# Sequence changes in a minibinder against PhnG

The target is PhnG, a phosphonate C-P lyase system protein from Flexistipes.

Target sequence: MNRRDLNFVFQNSDKNQLNRLYEKISSEQKVIVIQEPTSQTIMLPMKDPVSGGTFYAGEVLVTTSTVEVSGSKGWAMVMDDNPELSLILSTIDGCFASGLYTDLIESLYISTLTKISDTREKINQMVNATKVNFDLM

Starting binder: SDEEFVDFLLSKFKDFEKLDKPPKPDPSDIIEKSVFNFGDYKVEFLLTKENEYLNVYDSSGKYVASFGAKNKEYLKRH

Here is the predicted structure of the unmutated complex.
Amino acid sequence: MNRRDLNFVFQNSDKNQLNRLYEKISSEQKVIVIQEPTSQTIMLPMKDPVSGGTFYAGEVLVTTSTVEVSGSKGWAMVMDDNPELSLILSTIDGCFASGLYTDLIESLYISTLTKISDTREKINQMVNATKVNFDLM
Amino acid sequence: SDEEFVDFLLSKFKDFEKLDKPPKPDPSDIIEKSVFNFGDYKVEFLLTKENEYLNVYDSSGKYVASFGAKNKEYLKRH
């Protein structure tokens, strides 16, 4: 499990499981919000959280946030206007950096990787006649 | 830390690599420039004919890091 992949993987996670983890964290930790979730348009290619490829577009709407948990900063950049998900993911990122909730974070990470793998297998079965690549620069 | 933020940003942009030095493209080669804020950081995107650059500055305007990638097909989509 790699901190670099948390933001990408957890955009695909079950929202109820994410909310339960966030509720546990927020009830037990001080989550200091340094930057409130802010939606903004950026002009950059980004990784597609569902397919794992890069979506290359002129302008992309994202929601960014910054928090601090137990002395470590956590960051999130999520697709679209989604302040709730952004806050959840930056909080999880800060917890991971602080060494907090590591077993729970890893458990959700692994279950979400299984979900991503199953989704990609279904897509490949539907589009097996073409080499469609979701990675865009 | 600045290093942690840099690693976070690098994880968001496919095919970008951290550069050893700030890029100095010829101003005439710059097709587009955009800036966005991310907490205490300012992130600048530069599109040139040959390359894409991301430059990161802290809240005081101090240089933090840069990333680069090839400009493969960006112009064809715009």

All structures and outcomes here are computed rather than measured, with the effect of each change inferred from how a predictive model rates the interface.

## The binder's strands and the end of helix 1

The first candidate, E32D, ranks about the same as the starting design, which remains the template (the best design so far, on which each candidate is built). In binder strand 2, E32 rests against target M43, whereas the shorter aspartate only grazes it. That contact appears to contribute little.

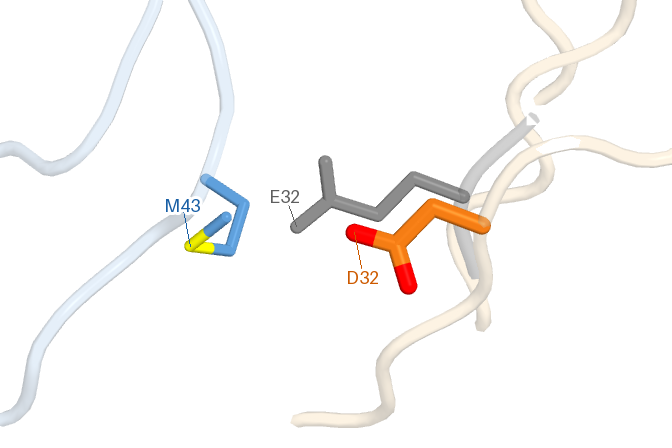
E32D beside target M43, with the old side chain in gray, the new one in orange and target residues in blue. Here and below, any dashes link polar atoms that lie close in one sampled model; only those that persist from model to model count as bonds in the text.

G39L/E52I is strongly disfavored by the calculation. In the template, binder loop residue G39 makes a backbone hydrogen bond to target Q35, and E52 in strand 4 just brushes target P45. The candidate has no reliable pose. Leucine may crowd the loop or restrict a backbone shape open to glycine, but the two changes cannot be separated.

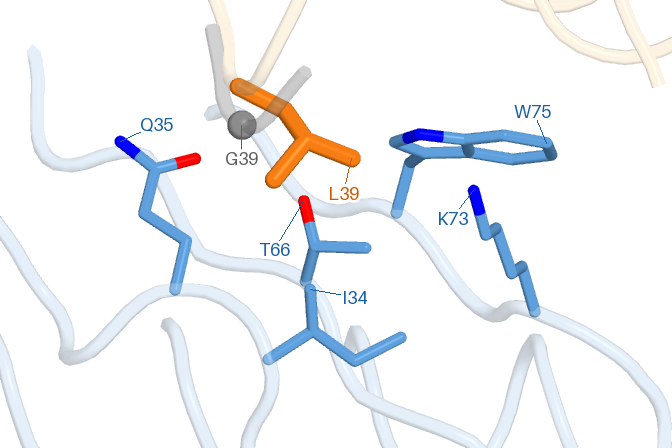
G39L with target I34, Q35, T66, K73 and W75.

K12F leaves the ranking essentially unchanged and is not kept. In binder helix 1, K12 hydrogen-bonds to target N7 and lies against both N7 and M77. Phenylalanine retains the packing without the hydrogen bond, so the bond seems dispensable when a large side chain fills the site.

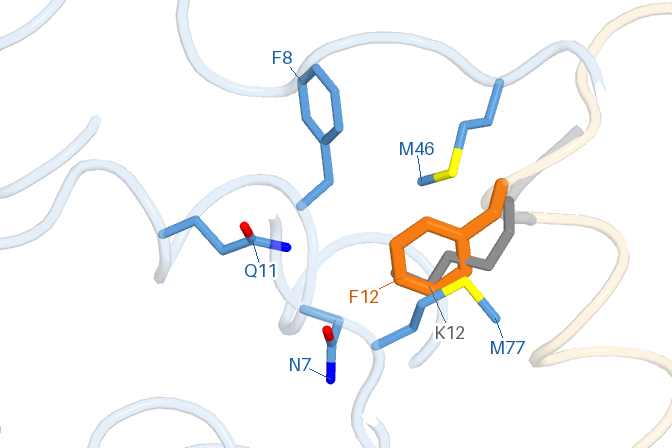
K12F with target N7, F8, Q11, M46 and M77.

K12N/F38L is predicted to bind more weakly. Binder N12 still hydrogen-bonds to target N7 but no longer packs on N7 or M77. In strand 2, F38 covers target T64, W75 and M77, while leucine reaches only T64 and W75. Both smaller side chains withdraw from M77, which suggests that covering this methionine matters.

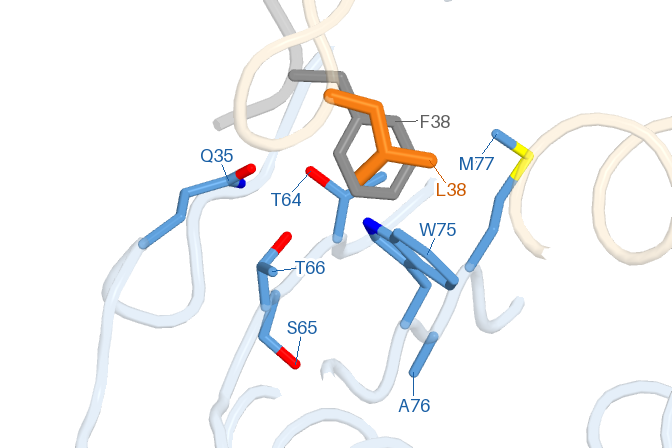
F38L with nearby target residues, including T64, W75 and M77.

## Helix 1 and peripheral positions

With F8H/S11N, the modelled interaction gets much weaker. Binder F8 normally sits on target W75 and A76, and S11 touches target R4. No dependable pose is found for the candidate. Histidine is smaller and more polar than phenylalanine and may suit this nonpolar patch poorly, although the larger residue at position 11 could also contribute.

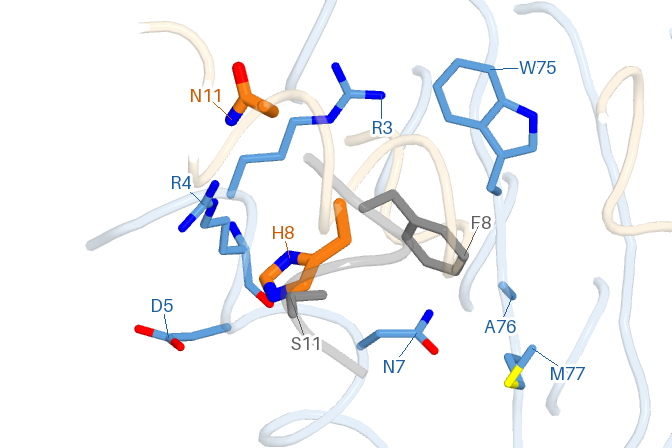
F8H/S11N laid onto the template's pose, with target residues including R4, N7, W75 and A76.

F5N/K14P ranks far worse. In the template, F5 in binder helix 1 leans on target W75, while K14, in the following loop, has no persistent target contact. The model cannot place the candidate with confidence. Either losing an aromatic partner for W75 or stiffening the loop with proline could be responsible.

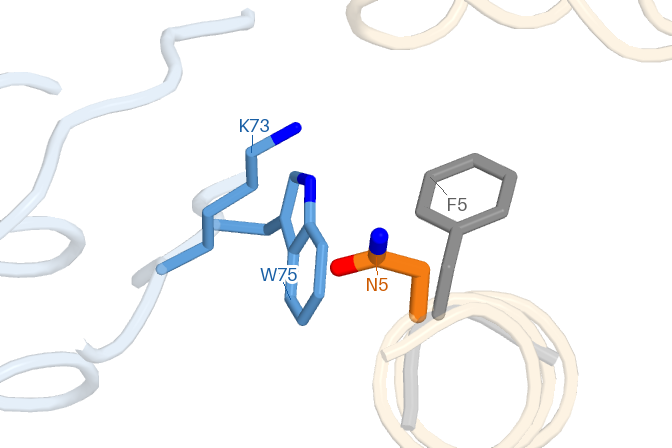
F5N laid onto the template's pose, near target K73 and W75.

For K14P/F45G, the calculation shows no clear preference, and the template stays. Binder position 14 still makes no lasting contact. Glycine in strand 3 gives up the packing of F45 on target L44, and binder K12 stops packing on target N7. The F45 ring therefore seems expendable, and the tolerance of proline here points to F5N as the likelier cause of the previous result.

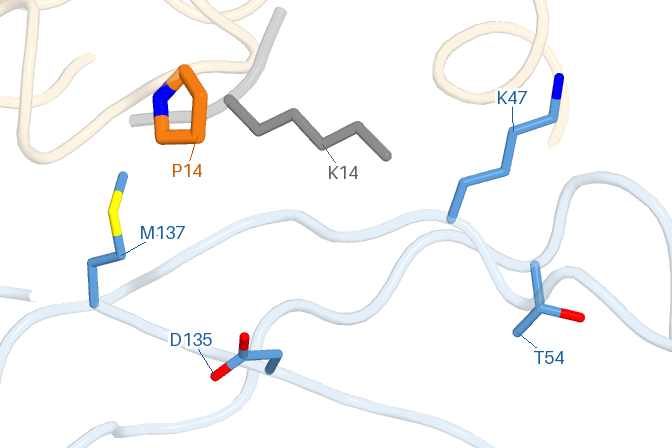
K14P with target K47, T54, D135 and M137.

R77L also ranks level with the template and is not adopted. Neither arginine nor leucine at this position in binder helix 2 contacts the target consistently. The pose shifts, but the ranking gives no reason to prefer a charged or a nonpolar side chain here.

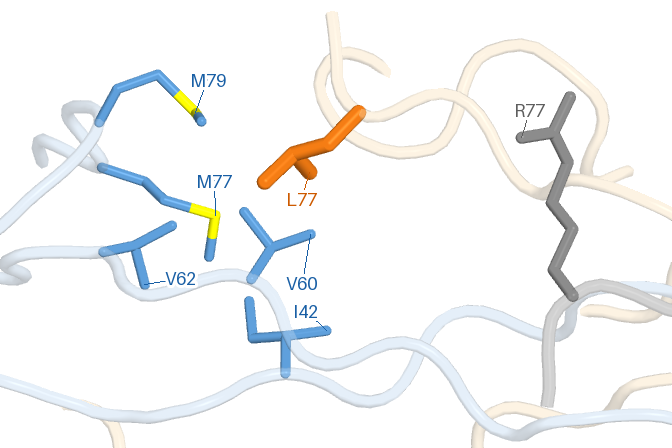
R77L, with the old binder laid onto the new pose, and target I42, V60, V62, M77 and M79.

F5T/R77K is predicted to bind far more weakly. It yields no trustworthy pose. Lysine preserves the charge at binder position 77, which has already tolerated leucine, whereas threonine removes the ring that F5 sets against target W75. The loss of F5 is again the more plausible explanation.

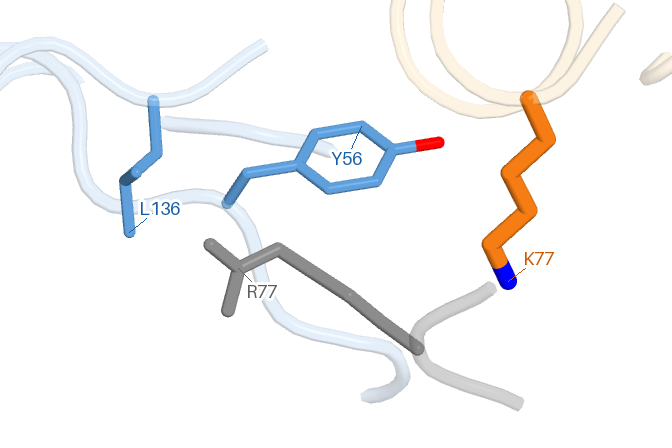
R77K laid onto the template's pose, with target Y56 and L136.

## Around the loop between strands 2 and 3

The calculation strongly disfavors F38L/G39S. The pose shifts, and binder L38 touches only target T64, losing the contacts F38 has with W75 and M77. Binder S39 keeps the backbone hydrogen bond to target Q35 and adds packing on T66 and W75. These additions evidently do not compensate, and a side chain at position 39 may itself displace the loop.

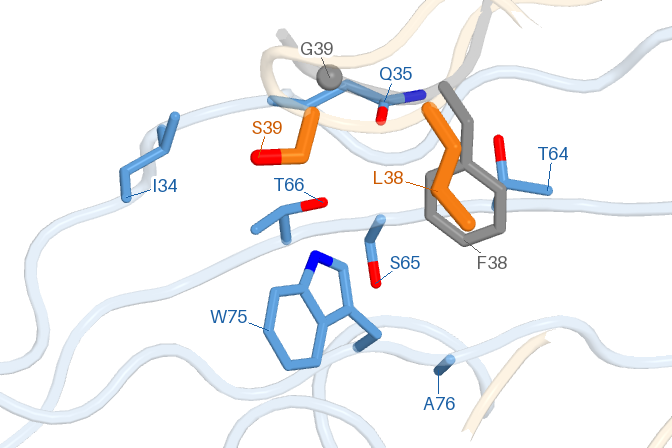
F38L/G39S with target residues including Q35, T64, T66 and W75.

Y41R ranks far below the template. Y41, in binder strand 3, makes only marginal contact with target W75, yet the arginine candidate has no reliable pose. The contacts do not explain so large an effect. The tyrosine may support the binder's own fold, or a positive charge may be unwelcome near target K73.

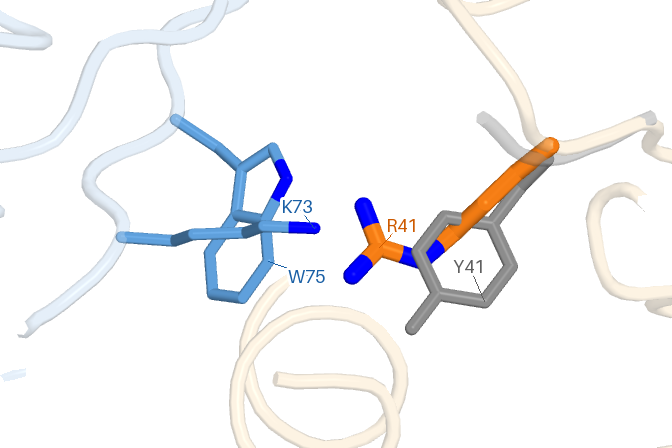
Y41R laid onto the template's pose, near target K73 and W75.

F5M/F8L makes the modelled interaction much weaker. Both phenylalanines in binder helix 1 pack on target W75, with F8 also reaching A76, and the model finds no convincing placement without them. Since methionine and leucine are both hydrophobic, the result suggests that ring shape or size matters at one or both positions.

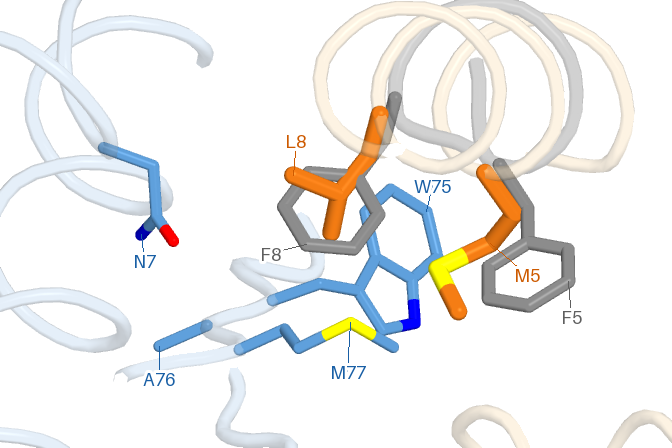
F5M/F8L laid onto the template's pose, with target N7, W75, A76 and M77.

D7Q/F38Y is heavily disfavored by the calculation. Neutral glutamine in binder helix 1 cannot form the salt bridge that D7 makes with target R4, and tyrosine adds a hydroxyl where binder F38 meets target T64, W75 and M77. The pose becomes uncertain, and either the lost charge or a poorly accommodated hydroxyl could account for it.

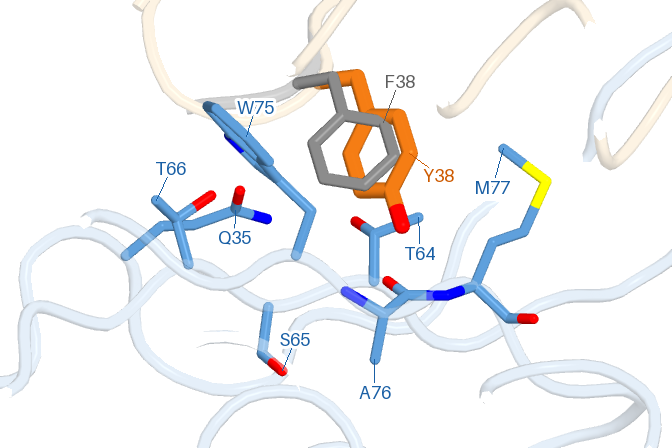
F38Y laid onto the template's pose, with target residues including T64, W75 and M77.

N37D/F45Q is predicted to bind more tightly and becomes the template. In binder strand 2, D37 retains the backbone hydrogen bond that N37 makes to target Q40. In strand 3, Q45 trades the phenylalanine's packing on target L44 for packing on M43 and a hydrogen bond to its backbone. The pose shifts, bringing binder E32 near the like-charged target E59. The new hydrogen bond is a plausible source of the gain, although neither change is tested alone.

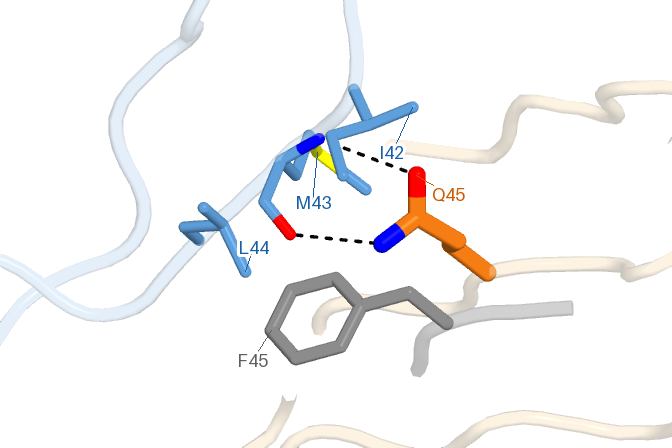
F45Q with target I42, M43 and L44.

## Helix 1 and the neighboring strands

F8L/F16Y ranks worse than this template. Binder F8 now spans target N7, W75, A76 and M77, of which leucine retains only W75. In strand 1, F16 rests on target P45, but tyrosine makes no stable contact. As the pose shifts, binder F36 gains packing on target M77, F38 reaches target A76, and G39 forms a backbone hydrogen bond to target T66. These apparently fail to offset the losses.

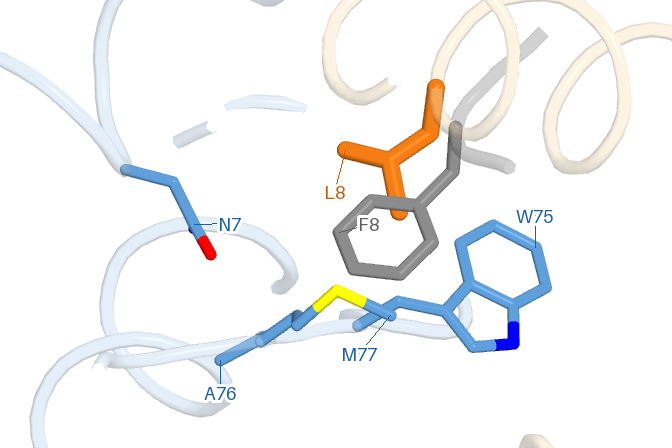
F8L with target N7, W75, A76 and M77.

S11G is favored by the calculation and is carried forward. Serine in binder helix 1 packs on target R4, while glycine hardly meets it. Elsewhere, binder L10 now lies against R4, K12 hydrogen-bonds to the backbone of target M77, and F36 packs on M77. Although glycine usually destabilizes helices, removing this side chain may let the helix settle closer to the target.

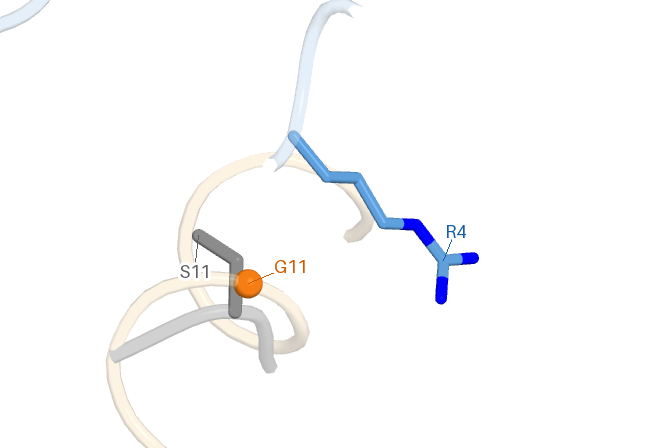
S11G beside target R4.

With S34E, predicted binding is far weaker. S34 in binder strand 2 only skims target M43, and the glutamate candidate cannot be placed reliably, so contacts offer little explanation. A longer, charged side chain may not fit here, or may add repulsion where binder E32 already approaches target E59.

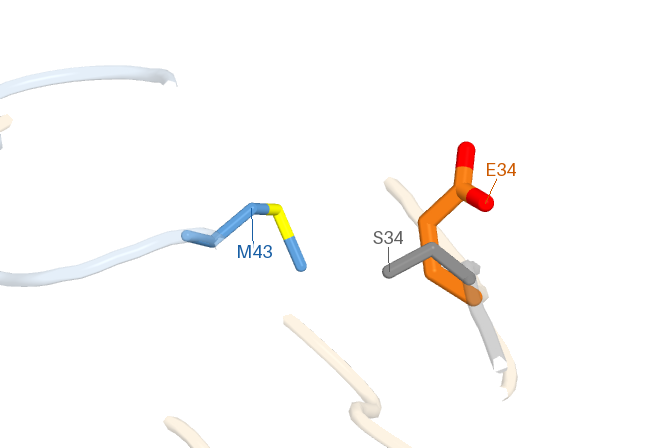
S34E laid onto the template's pose, beside target M43.

K33S/S34E likewise ranks far worse. Binder K33, also in strand 2, has no sustained target contact, and replacing it does not restore a credible pose. Because S34E alone has a similar effect, the glutamate is sufficient to explain the result.

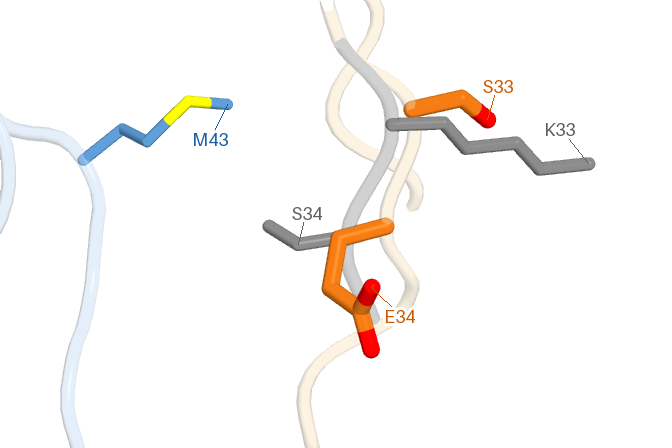
K33S/S34E laid onto the template's pose, beside target M43.

With L10M/K12F/N71K, the modelled interaction gets stronger, and all three changes are kept. Binder M10 packs on target R4, as leucine does. F12 gives up the lysine's hydrogen bond to the backbone of target M77 but packs on both M77 and L44, and binder K14 gains contact with target F8. Position 71 in binder helix 2 has no steady contact either way. Broader nonpolar coverage by F12 may help, but K12F alone makes no difference in the starting design, so the gain may depend on the accompanying or earlier changes.

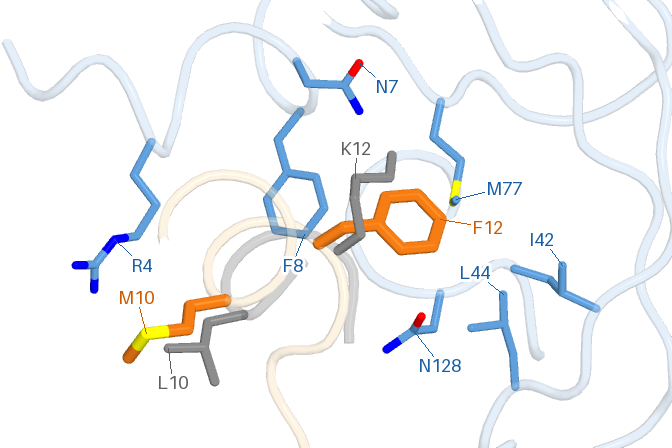
L10M/K12F with target residues including R4, L44 and M77.

## The resulting interface

This last candidate is the best design overall. It carries L10M/S11G/K12F/N37D/F45Q/N71K, ranks far better than the starting design and has a confidently predicted interface.

Final binder: SDEEFVDFLMGFFKDFEKLDKPPKPDPSDIIEKSVFDFGDYKVEQLLTKENEYLNVYDSSGKYVASFGAKKKEYLKRH

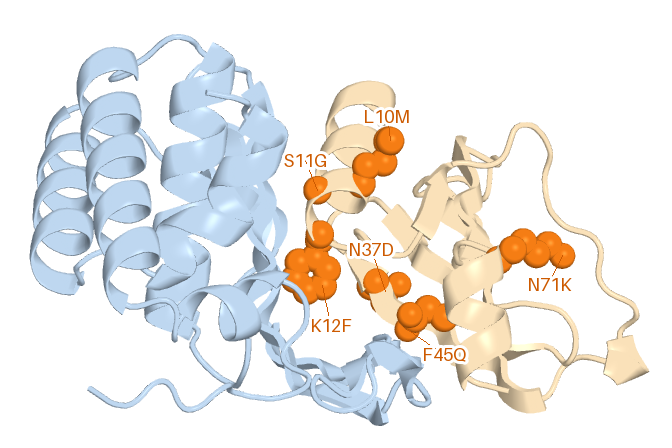
The final complex, with the target in pale blue, the binder in pale orange and side chains that differ from the start as orange spheres.

The predictions favor aromatic coverage of the target surface around W75 and M77. Binder F5, F8 and F38 all meet W75, and every candidate replacing any of them ranks worse, though always with a second change present. Binder F12, F13, F16 and F36 extend the nonpolar contact across target M77, L44, I42 and P45.

Polar contacts border this patch. The backbones of binder D37 and G39 hydrogen-bond to target Q40 and Q35, and Q45 bonds to the backbone of target M43. Acidic binder residues E4, D7 and D40 pair with target R3, R4 and K73, respectively, although the value of these salt bridges is not tested in isolation.

The calculation favors glycine at binder position 11 and supports keeping G39, Y41 and a small residue at 34, while positions 14, 32 and 77 tolerate some variation. It argues against glutamate at 34, arginine at 41, and smaller or more polar replacements for the phenylalanines facing target W75.